# Mutations in a minibinder against a DUF3280 domain-containing protein

The target was a DUF3280 domain-containing protein from Roseobacteraceae.

Target sequence: MLARLTLVLMSLAMPAVAGGKVAFFGLSYLDDSLQTQELGQDPAELQRLAMLTQMVRDRFTAAGYDLVDLAPVQDKLDGVTNPAKCYGCDTRMAAELGSDFSLVGEVQKVSNLILSMNLQMRAASTGEMVKGRVVDIRGNTDESWRRGMEYILRNTFFREEHE

Starting binder sequence: DDDEIVDYDNETRREFRSKFKILNKKLYKFLKKNKGLSKDELEEKALKKFKKYLKDKKNRKFYIKLIKEVVEEYKEQ

The two are predicted to dock like this:
Amino acid sequence: MLARLTLVLMSLAMPAVAGGKVAFFGLSYLDDSLQTQELGQDPAELQRLAMLTQMVRDRFTAAGYDLVDLAPVQDKLDGVTNPAKCYGCDTRMAAELGSDFSLVGEVQKVSNLILSMNLQMRAASTGEMVKGRVVDIRGNTDESWRRGMEYILRNTFFREEHE
Amino acid sequence: DDDEIVDYDNETRREFRSKFKILNKKLYKFLKKNKGLSKDELEEKALKKFKKYLKDKKNRKFYIKLIKEVVEEYKEQ
């Protein structure tokens, strides 16, 4: 009779090894380039930022992370210009949300030919960076933006050990 | 150029971006001083003026592309 409780406990233990709770505060777009100052913001770049934001969400979810609802801290988040550079406000908000990690990113436009991409994951309890990567991309197209973030995700966050 | 993900270590990336920002700023200054020249004249003179960047074989294609695109953008204003 009681031997079947052991099998149920084994089944419940497998989901507990999935990722963890992540507060993803999005990707900030930093653009102080001469091109934007002279010509204004290109709307396609905001669409690319949204594409990358969804790509990060999808990849972390597929890996078993629980992307927590930001609503409880939205007022604080709305007052933050760049969560990647806010003196630890990202990890404090992640802790307030009950998350294990904060996840933040940046795209910086240096020119129409060079952008920098940054994704950082920090432990909410200590503020210590668990994983992080910066790359430059030498292009400003949908494909160049996608490949840059895919490179970060594949080679730093979700690296396969037996490749 | 979809081959151009550049995964330098932090020091190398900072050095490259510093050089790039210096070149980009000098290029706009050069274009402002030479507004009367045609696109082809500006391009030719800029490639000559910034020839030291073209000696970096690793980044040569990128610097040529940068100079050409900045000249084209400037003349389209």
């Amino acid at each position: 009779m009681l031997a079947r409780l052991t099998l149920v406990l084994m089944s419940l233990a497998m989901p507990a090894v999935a990722g963890g709770k992540v507060a993803f505060f999005g990707l900030s777009y930093l653009d102080d380039s001469l091109q934007t100052q002279e010509l204004g913001q290109d709307p396609a770049e905001l669409q690319r930022l949204a594409m990358l934001t969804q790509m990060v969400r999808d990849r972390f979810t597929a890996a078993g992370y629980d992307l927590v609802d930001l609503a409880p801290v939205q007022d604080k988040l709305d007052g933050v210009t760049n969560p990647a550079k806010c003196y630890g406000c990202d990890t404090r908000m992640a802790a307030e949300l009950g998350s294990d990690f904060s996840l933040v990113g940046e795209v910086q436009k240096v020119s129409n030919l060079i952008l920098s991409m940054n994704l950082q994951m920090r432990a909410a309890s200590t503020g210590e960076m668990v994983k992080g990567r910066v790359v430059d991309i030498r292009g400003n197209t949908d494909e160049s933006w996608r490949r840059g973030m895919e490179y970060i995700l594949r080679n730093t966050f979700f690296r396969e050990e037996h490749e | 150029d979809d081959d151009e993900i550049v995964d330098y270590d932090n020091e190398t990336r900072r050095e490259f971006r510093s050089k790039f920002k210096i070149l980009n700023k000098k290029l706009y200054k050069f274009l402002k001083k030479n507004k009367g020249l045609s696109k082809d004249e500006l391009e030719e003179k800029a490639l000559k003026k910034f020839k030291k960047y073209l000696k970096d074989k690793k980044n040569r294609k990128f610097y040529i592309k940068l100079i050409k695109e900045v000249v084209e953008e400037y003349k389209e204003q």

All structures and effects on binding described here, however plausible, were computed rather than measured.

## 1. I5→V

The binder mutation I5→V was expected to leave affinity essentially unchanged, so the starting design remained the template, the best design so far. In this N-terminal loop, valine still touched target V135, R147 and Y151 but no longer reached G148. Elsewhere, binder R13 gained a hydrogen bond to the backbone of target V134, and binder K32 met target E38.

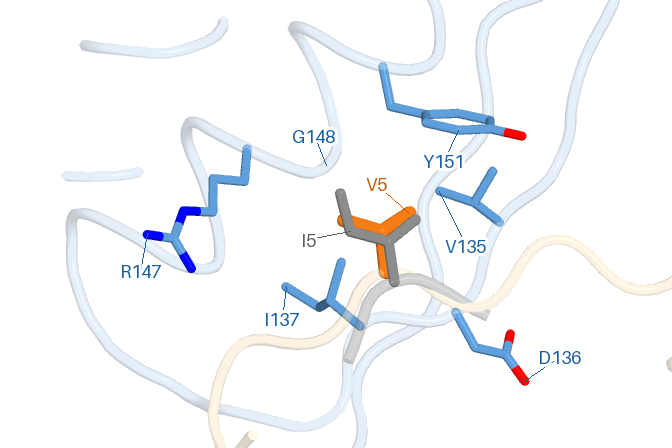
I5→V near target V135, R147, G148 and Y151, with the old side chain gray, the new one orange and target residues blue. Throughout, dashed lines are the polar contacts of just the one model drawn; the text counts only contacts that most of the models share.

## 2. R17→K

No appreciable change in affinity was expected from R17→K in helix 1, and it was not kept. Lysine preserved arginine's positive charge and its hydrogen bonds to target Q108 and S116, while losing contact with D136.

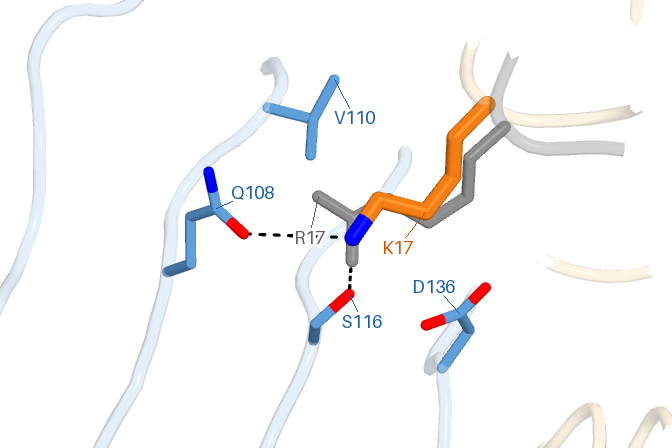
R17→K with target Q108, V110, S116 and D136.

## 3. Q77→N

Shortening the C-terminal residue by Q77→N had a neutral predicted effect, and the template stood. Glutamine had only grazed target E38 and L39. Asparagine rested against L39, apparently too peripheral a contact to matter.

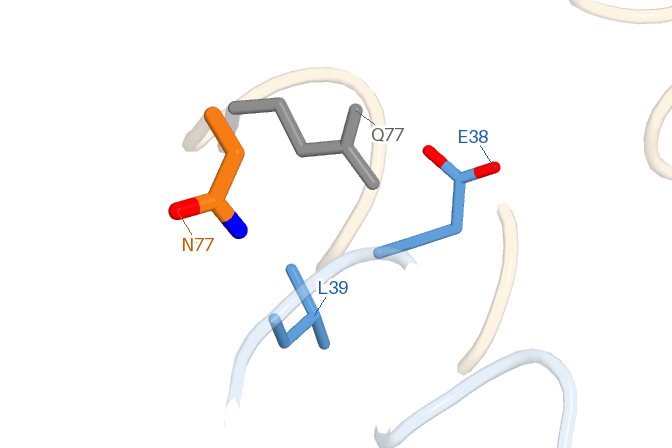
Q77→N beside target E38 and L39.

## 4. E69→F

With E69→F in helix 3, affinity was expected to stay about the same. The ring kept glutamate's contact with target L113 and also reached N112. The added hydrophobic surface brought no evident benefit, and E69 was retained.

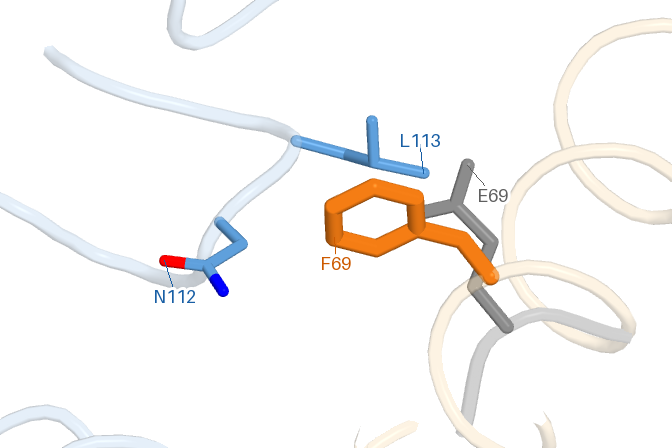
E69→F next to target N112 and L113.

## 5. R17→F

R17→F was expected to enhance affinity, and the variant became the template. Phenylalanine gave up the hydrogen bonds to target Q108 and S116, stayed against D136, and reached V110 and I114. Binder R13 left target V134, forming a hydrogen bond with S116 and a salt bridge with D136. A ring probably suited the nonpolar V110 and I114 better than a charged chain, with R13 supplying replacement polar contacts.

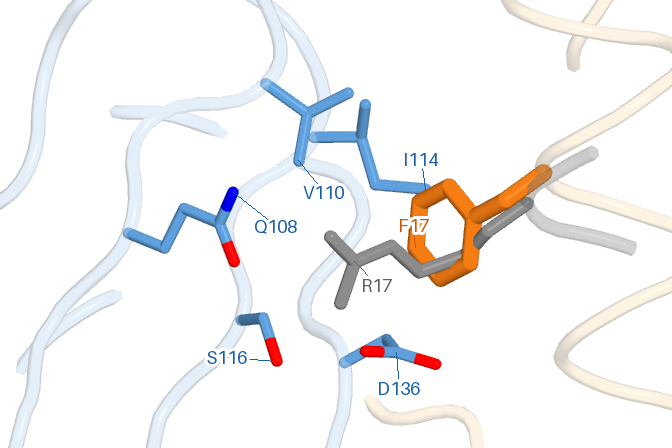
R17→F among target Q108, V110, I114, S116 and D136.

## 6. N24→G

A large reduction in affinity was expected for N24→G, which was discarded. In the template, this helix 1 asparagine formed a hydrogen bond with target Q35; the variant could not be placed reliably on the target. Glycine removes the bonding side chain and tends to destabilize helices, and either effect could have contributed.

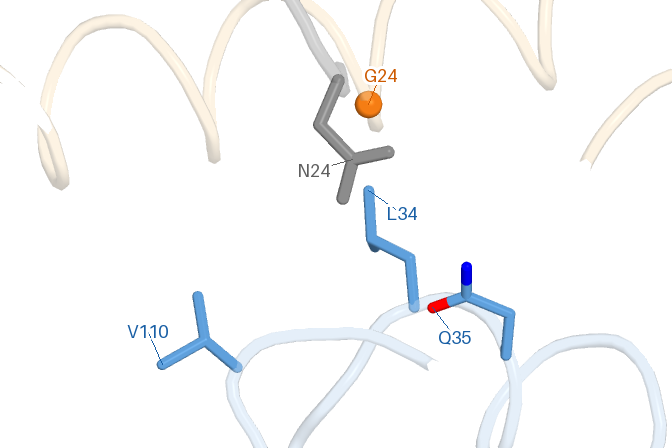
N24→G near target L34, Q35 and V110.

## 7. D1→S

D1→S made no real difference to predicted affinity and was not adopted. Neither residue held a lasting contact with the target from this position at the tip of the N-terminal loop.

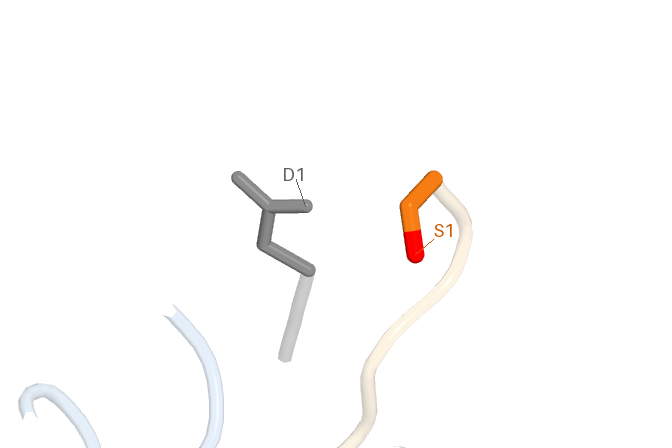
D1→S, with the old binder laid onto the new pose and no target residue near enough to draw.

## 8. R13→I/E73→K

Together, R13→I/E73→K were expected to reduce affinity sharply, and both were dropped. R13 in helix 1 had provided the salt bridge to target D136 and a hydrogen bond to S116, neither possible for an isoleucine side chain. E73 in helix 3 had touched target L39 and hydrogen-bonded to N112, and lysine reversed its charge. No dependable model of the complex emerged, and the two effects could not be separated.

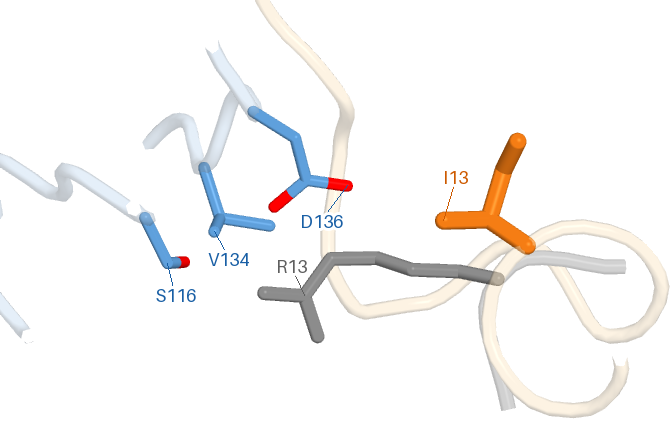
R13→I near target S116, V134 and D136, with the variant laid onto the earlier design's pose.

## 9. D1→Q

The template also stayed in place after D1→Q, for which comparable affinity was expected. Like aspartate and serine, glutamine found no stable partner on the target, suggesting that the charge at this terminus mattered little.

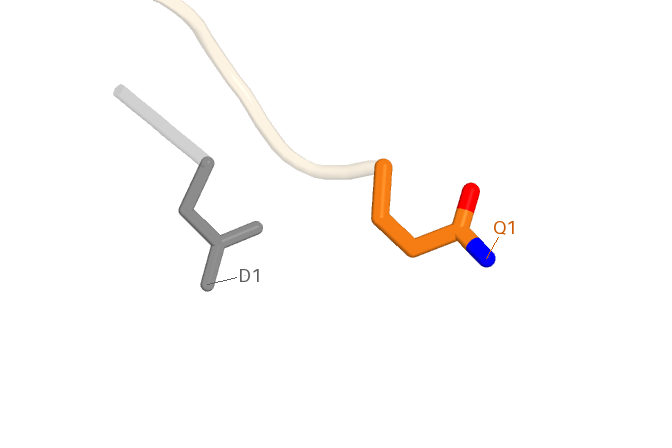
D1→Q, with the old binder laid onto the new pose and no target residue within drawing range.

## 10. F17→H/Y28→F

The helix 1 pair F17→H/Y28→F was expected to enhance affinity and was carried forward. Histidine remained against target V110 and D136, lost I114, and added a hydrogen bond to D136. F28 lacked tyrosine's hydrogen bond to target Q35 but kept contact with L34, Q35 and E38 and extended to L39.

Elsewhere, binder R13 traded its bonds to target S116 and D136 for contact with V134, binder I5 gained contact with target V135, and binder F16 lost target R138. A polar ring beside D136 and a nonpolar ring beside the leucines were both plausible contributors, but neither was tested alone.

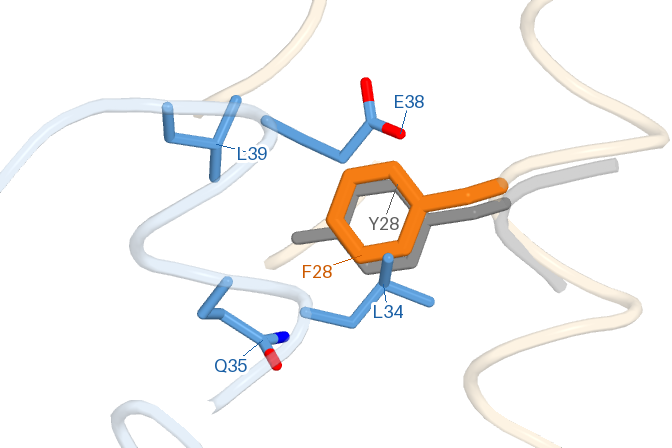
Y28→F against target L34, Q35, E38 and L39.

## 11. L66→E

Enhanced affinity was also expected from L66→E in helix 3, which entered the template. Leucine had rested against target L113, whereas glutamate accepted hydrogen bonds from Q35 and S111. Bridging this target helix and loop may explain the gain. Binder R13 also recovered its salt bridge to target D136 and bonded to the V134 backbone. These additions apparently outweighed the loss of binder D7's hydrogen bond to target Y151 and binder F20's contacts with target V110 and S111.

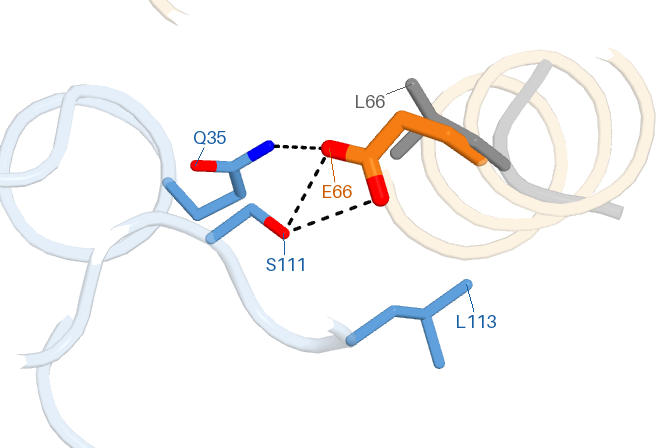
L66→E with target Q35, S111 and L113.

## 12. H17→I/F28→V

H17→I/F28→V was expected to reduce affinity, so the template kept both rings. Isoleucine touched target D136 but lost the hydrogen bond to it and the contact with V110. Valine merely brushed target Q35 and E38, reaching neither L34 nor L39. Binder E66 also lost its bond to target Q35. Hydrogen bonds gained by binder D7 and R13, to target Y151 and S116 respectively, evidently did not compensate. Either mutation could have been responsible.

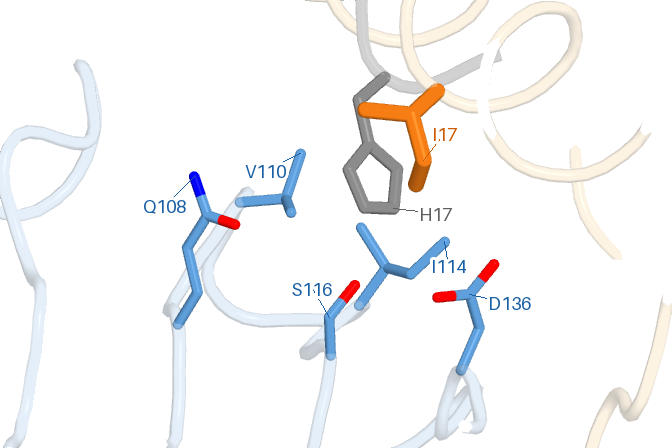
H17→I amid target Q108, V110, I114, S116 and D136.

## 13. F62→Y

Adding a hydroxyl in helix 3 through F62→Y was expected to enhance affinity, giving a new template. Phenylalanine had touched target L113, I114 and R138, while tyrosine kept only R138. Binder E4 and N59 lost their salt bridge and hydrogen bond, respectively, to target R138, and binder E69 parted from target L113. These losses offered no explanation for the improvement.

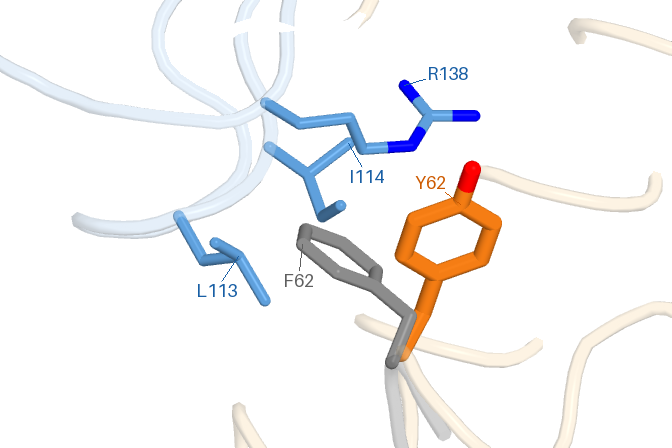
F62→Y beside target L113, I114 and R138.

## 14. N24→V/Y74→F

Affinity was expected to fall with N24→V/Y74→F, and neither mutation was retained. Valine lay against target L34 and Q35 but could not reproduce asparagine's hydrogen bond to Q35. In helix 3, Y74 had only skimmed target L39 and F74 made no persistent contact, although binder E73 now reached L39. The missing hydrogen bond was a plausible cause, consistent with N24→G, but this pair did not isolate it.

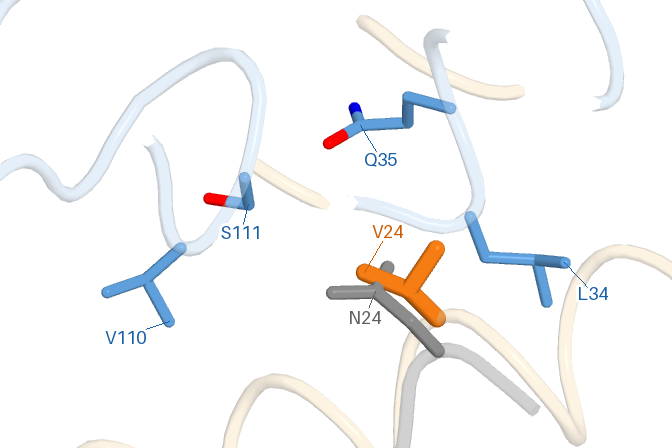
N24→V near target L34, Q35, V110 and S111.

## 15. D2→E

The expected affinity of the D2→E variant was close to that of the template, which stayed unchanged. The mutation lengthened an acidic side chain in the N-terminal loop, and neither form engaged the target consistently.

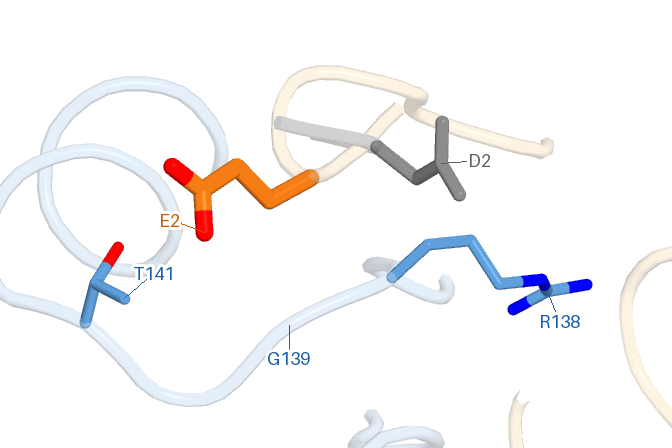
D2→E with target R138, G139 and T141.

## 16. F16→Y/E66→D

Combining F16→Y/E66→D was expected to reduce affinity greatly, and the variant was set aside. In helix 1, tyrosine preserved the contacts with target I114 and R138 and added a hydrogen bond to R138. The shorter aspartate still bonded to target S111 but lost Q35 and L113, both within reach of E66 in the template. Binder V70 gained target Q35, while binder Y8 and E73 lost close contact with target D136 and N112, respectively. Breaking the bridge at position 66 may have been costly, though a poorly accommodated hydroxyl at 16 could not be excluded.

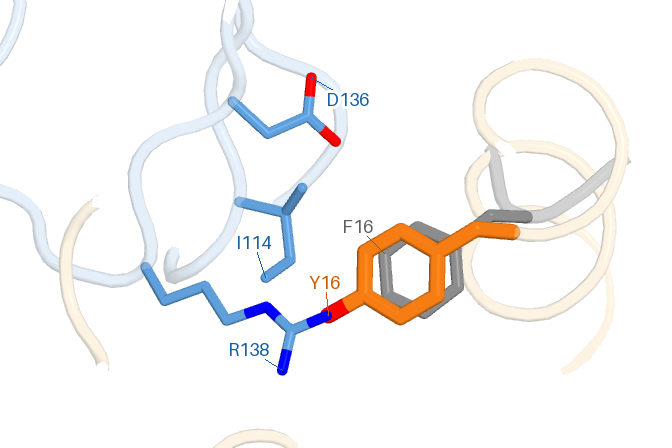
F16→Y with target I114, D136 and R138.

## 17. R14→L/K65→R

R14→L/K65→R left expected affinity roughly level and was not carried forward. Position 14 in helix 1 had no sustained target contact with either side chain. In helix 3, arginine lay against target L113 as lysine had.

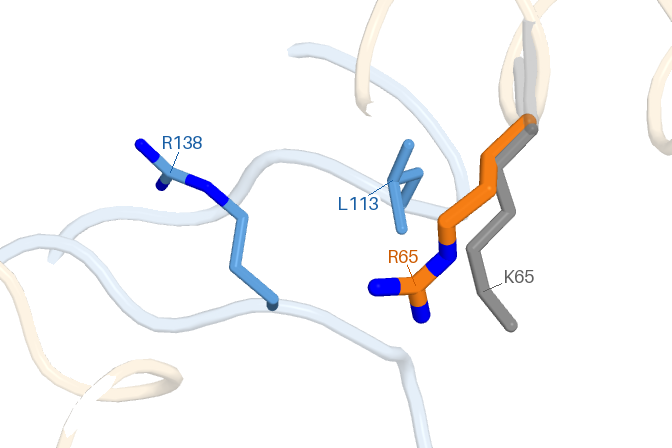
K65→R near target L113 and R138.

## 18. K65→R

On its own, K65→R was likewise expected to have little effect on affinity, and lysine stayed. Either long, basic side chain could contact target L113. Comparison with the preceding trial suggested that R14→L had also been close to neutral.

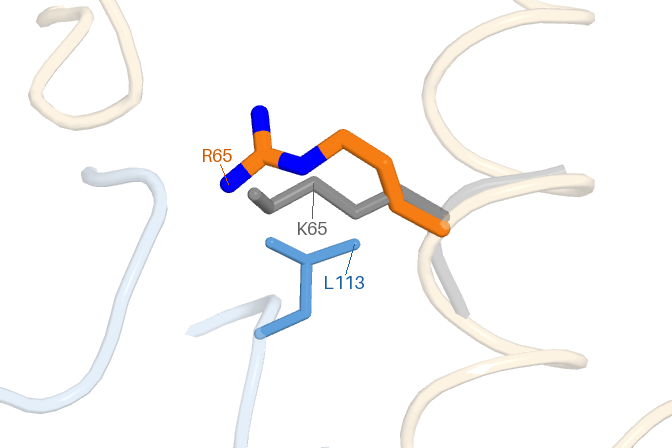
K65→R beside target L113.

## 19. F28→I

The single mutation F28→I was expected to reduce affinity substantially and was not kept. Isoleucine still touched target L34, Q35 and E38 but fell short of L39. Binder V70 gained target Q35, and binder E73 exchanged its packing against target N112 for L39. Since the valine-containing variant had also fared worse, this target helix probably favored a broad aromatic ring over a smaller, branched side chain.

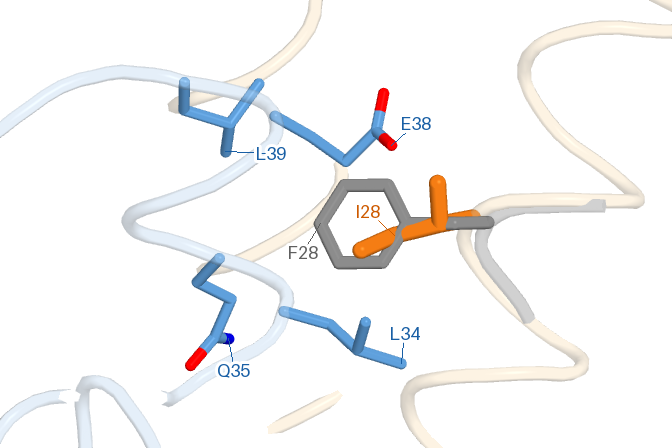
F28→I alongside target L34, Q35, E38 and L39.

## The final design and the target's preferences

The best design came from trial 13 and differed from the start by R17→H/Y28→F/F62→Y/L66→E. It was expected to bind much more strongly, and its interface was modelled with confidence.

Final binder sequence: DDDEIVDYDNETRREFHSKFKILNKKLFKFLKKNKGLSKDELEEKALKKFKKYLKDKKNRKYYIKEIKEVVEEYKEQ

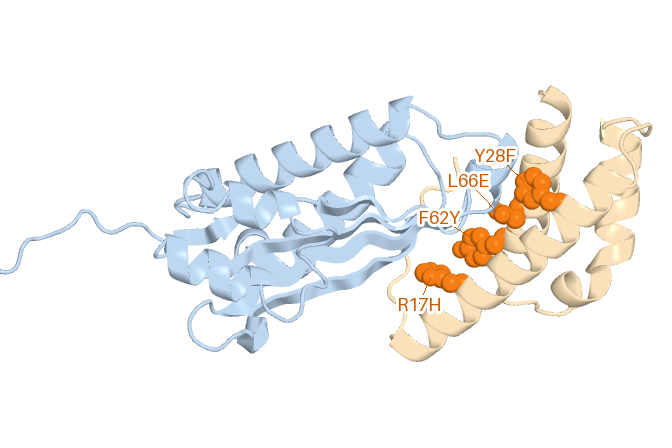
The final complex, with the target pale blue, the binder pale orange and side chains that differ from the start as orange spheres.

The predictions favored a binder that engaged the target's strand at R133–R138, its loop at V110–L113 and its helix at L34–L39. Along the strand, binder E4 and V6 formed backbone hydrogen bonds with target R138 and D136, and the acidic binder D7 paired with target R133. Binder position 5 accepted isoleucine or valine against target V135 and Y151, while binder F16 and F20 covered target I114.

The mutations pointed to a ring at binder position 17, beside target V110 and D136, with histidine also able to hydrogen-bond to D136. Position 28 favored an aromatic ring against the target helix. Asparagine at 24 and glutamate at 66 suited target Q35, with the glutamate long enough to bridge to S111. Tyrosine was preferred at 62, for unclear reasons.

The predictions argued against glycine at 24 and isoleucine at 28, and against the pairs R13→I/E73→K, H17→I/F28→V, N24→V/Y74→F and F16→Y/E66→D, whose individual effects remained unresolved. The substitutions tried at binder positions 1, 2, 14, 65, 69 and 77 made little predicted difference.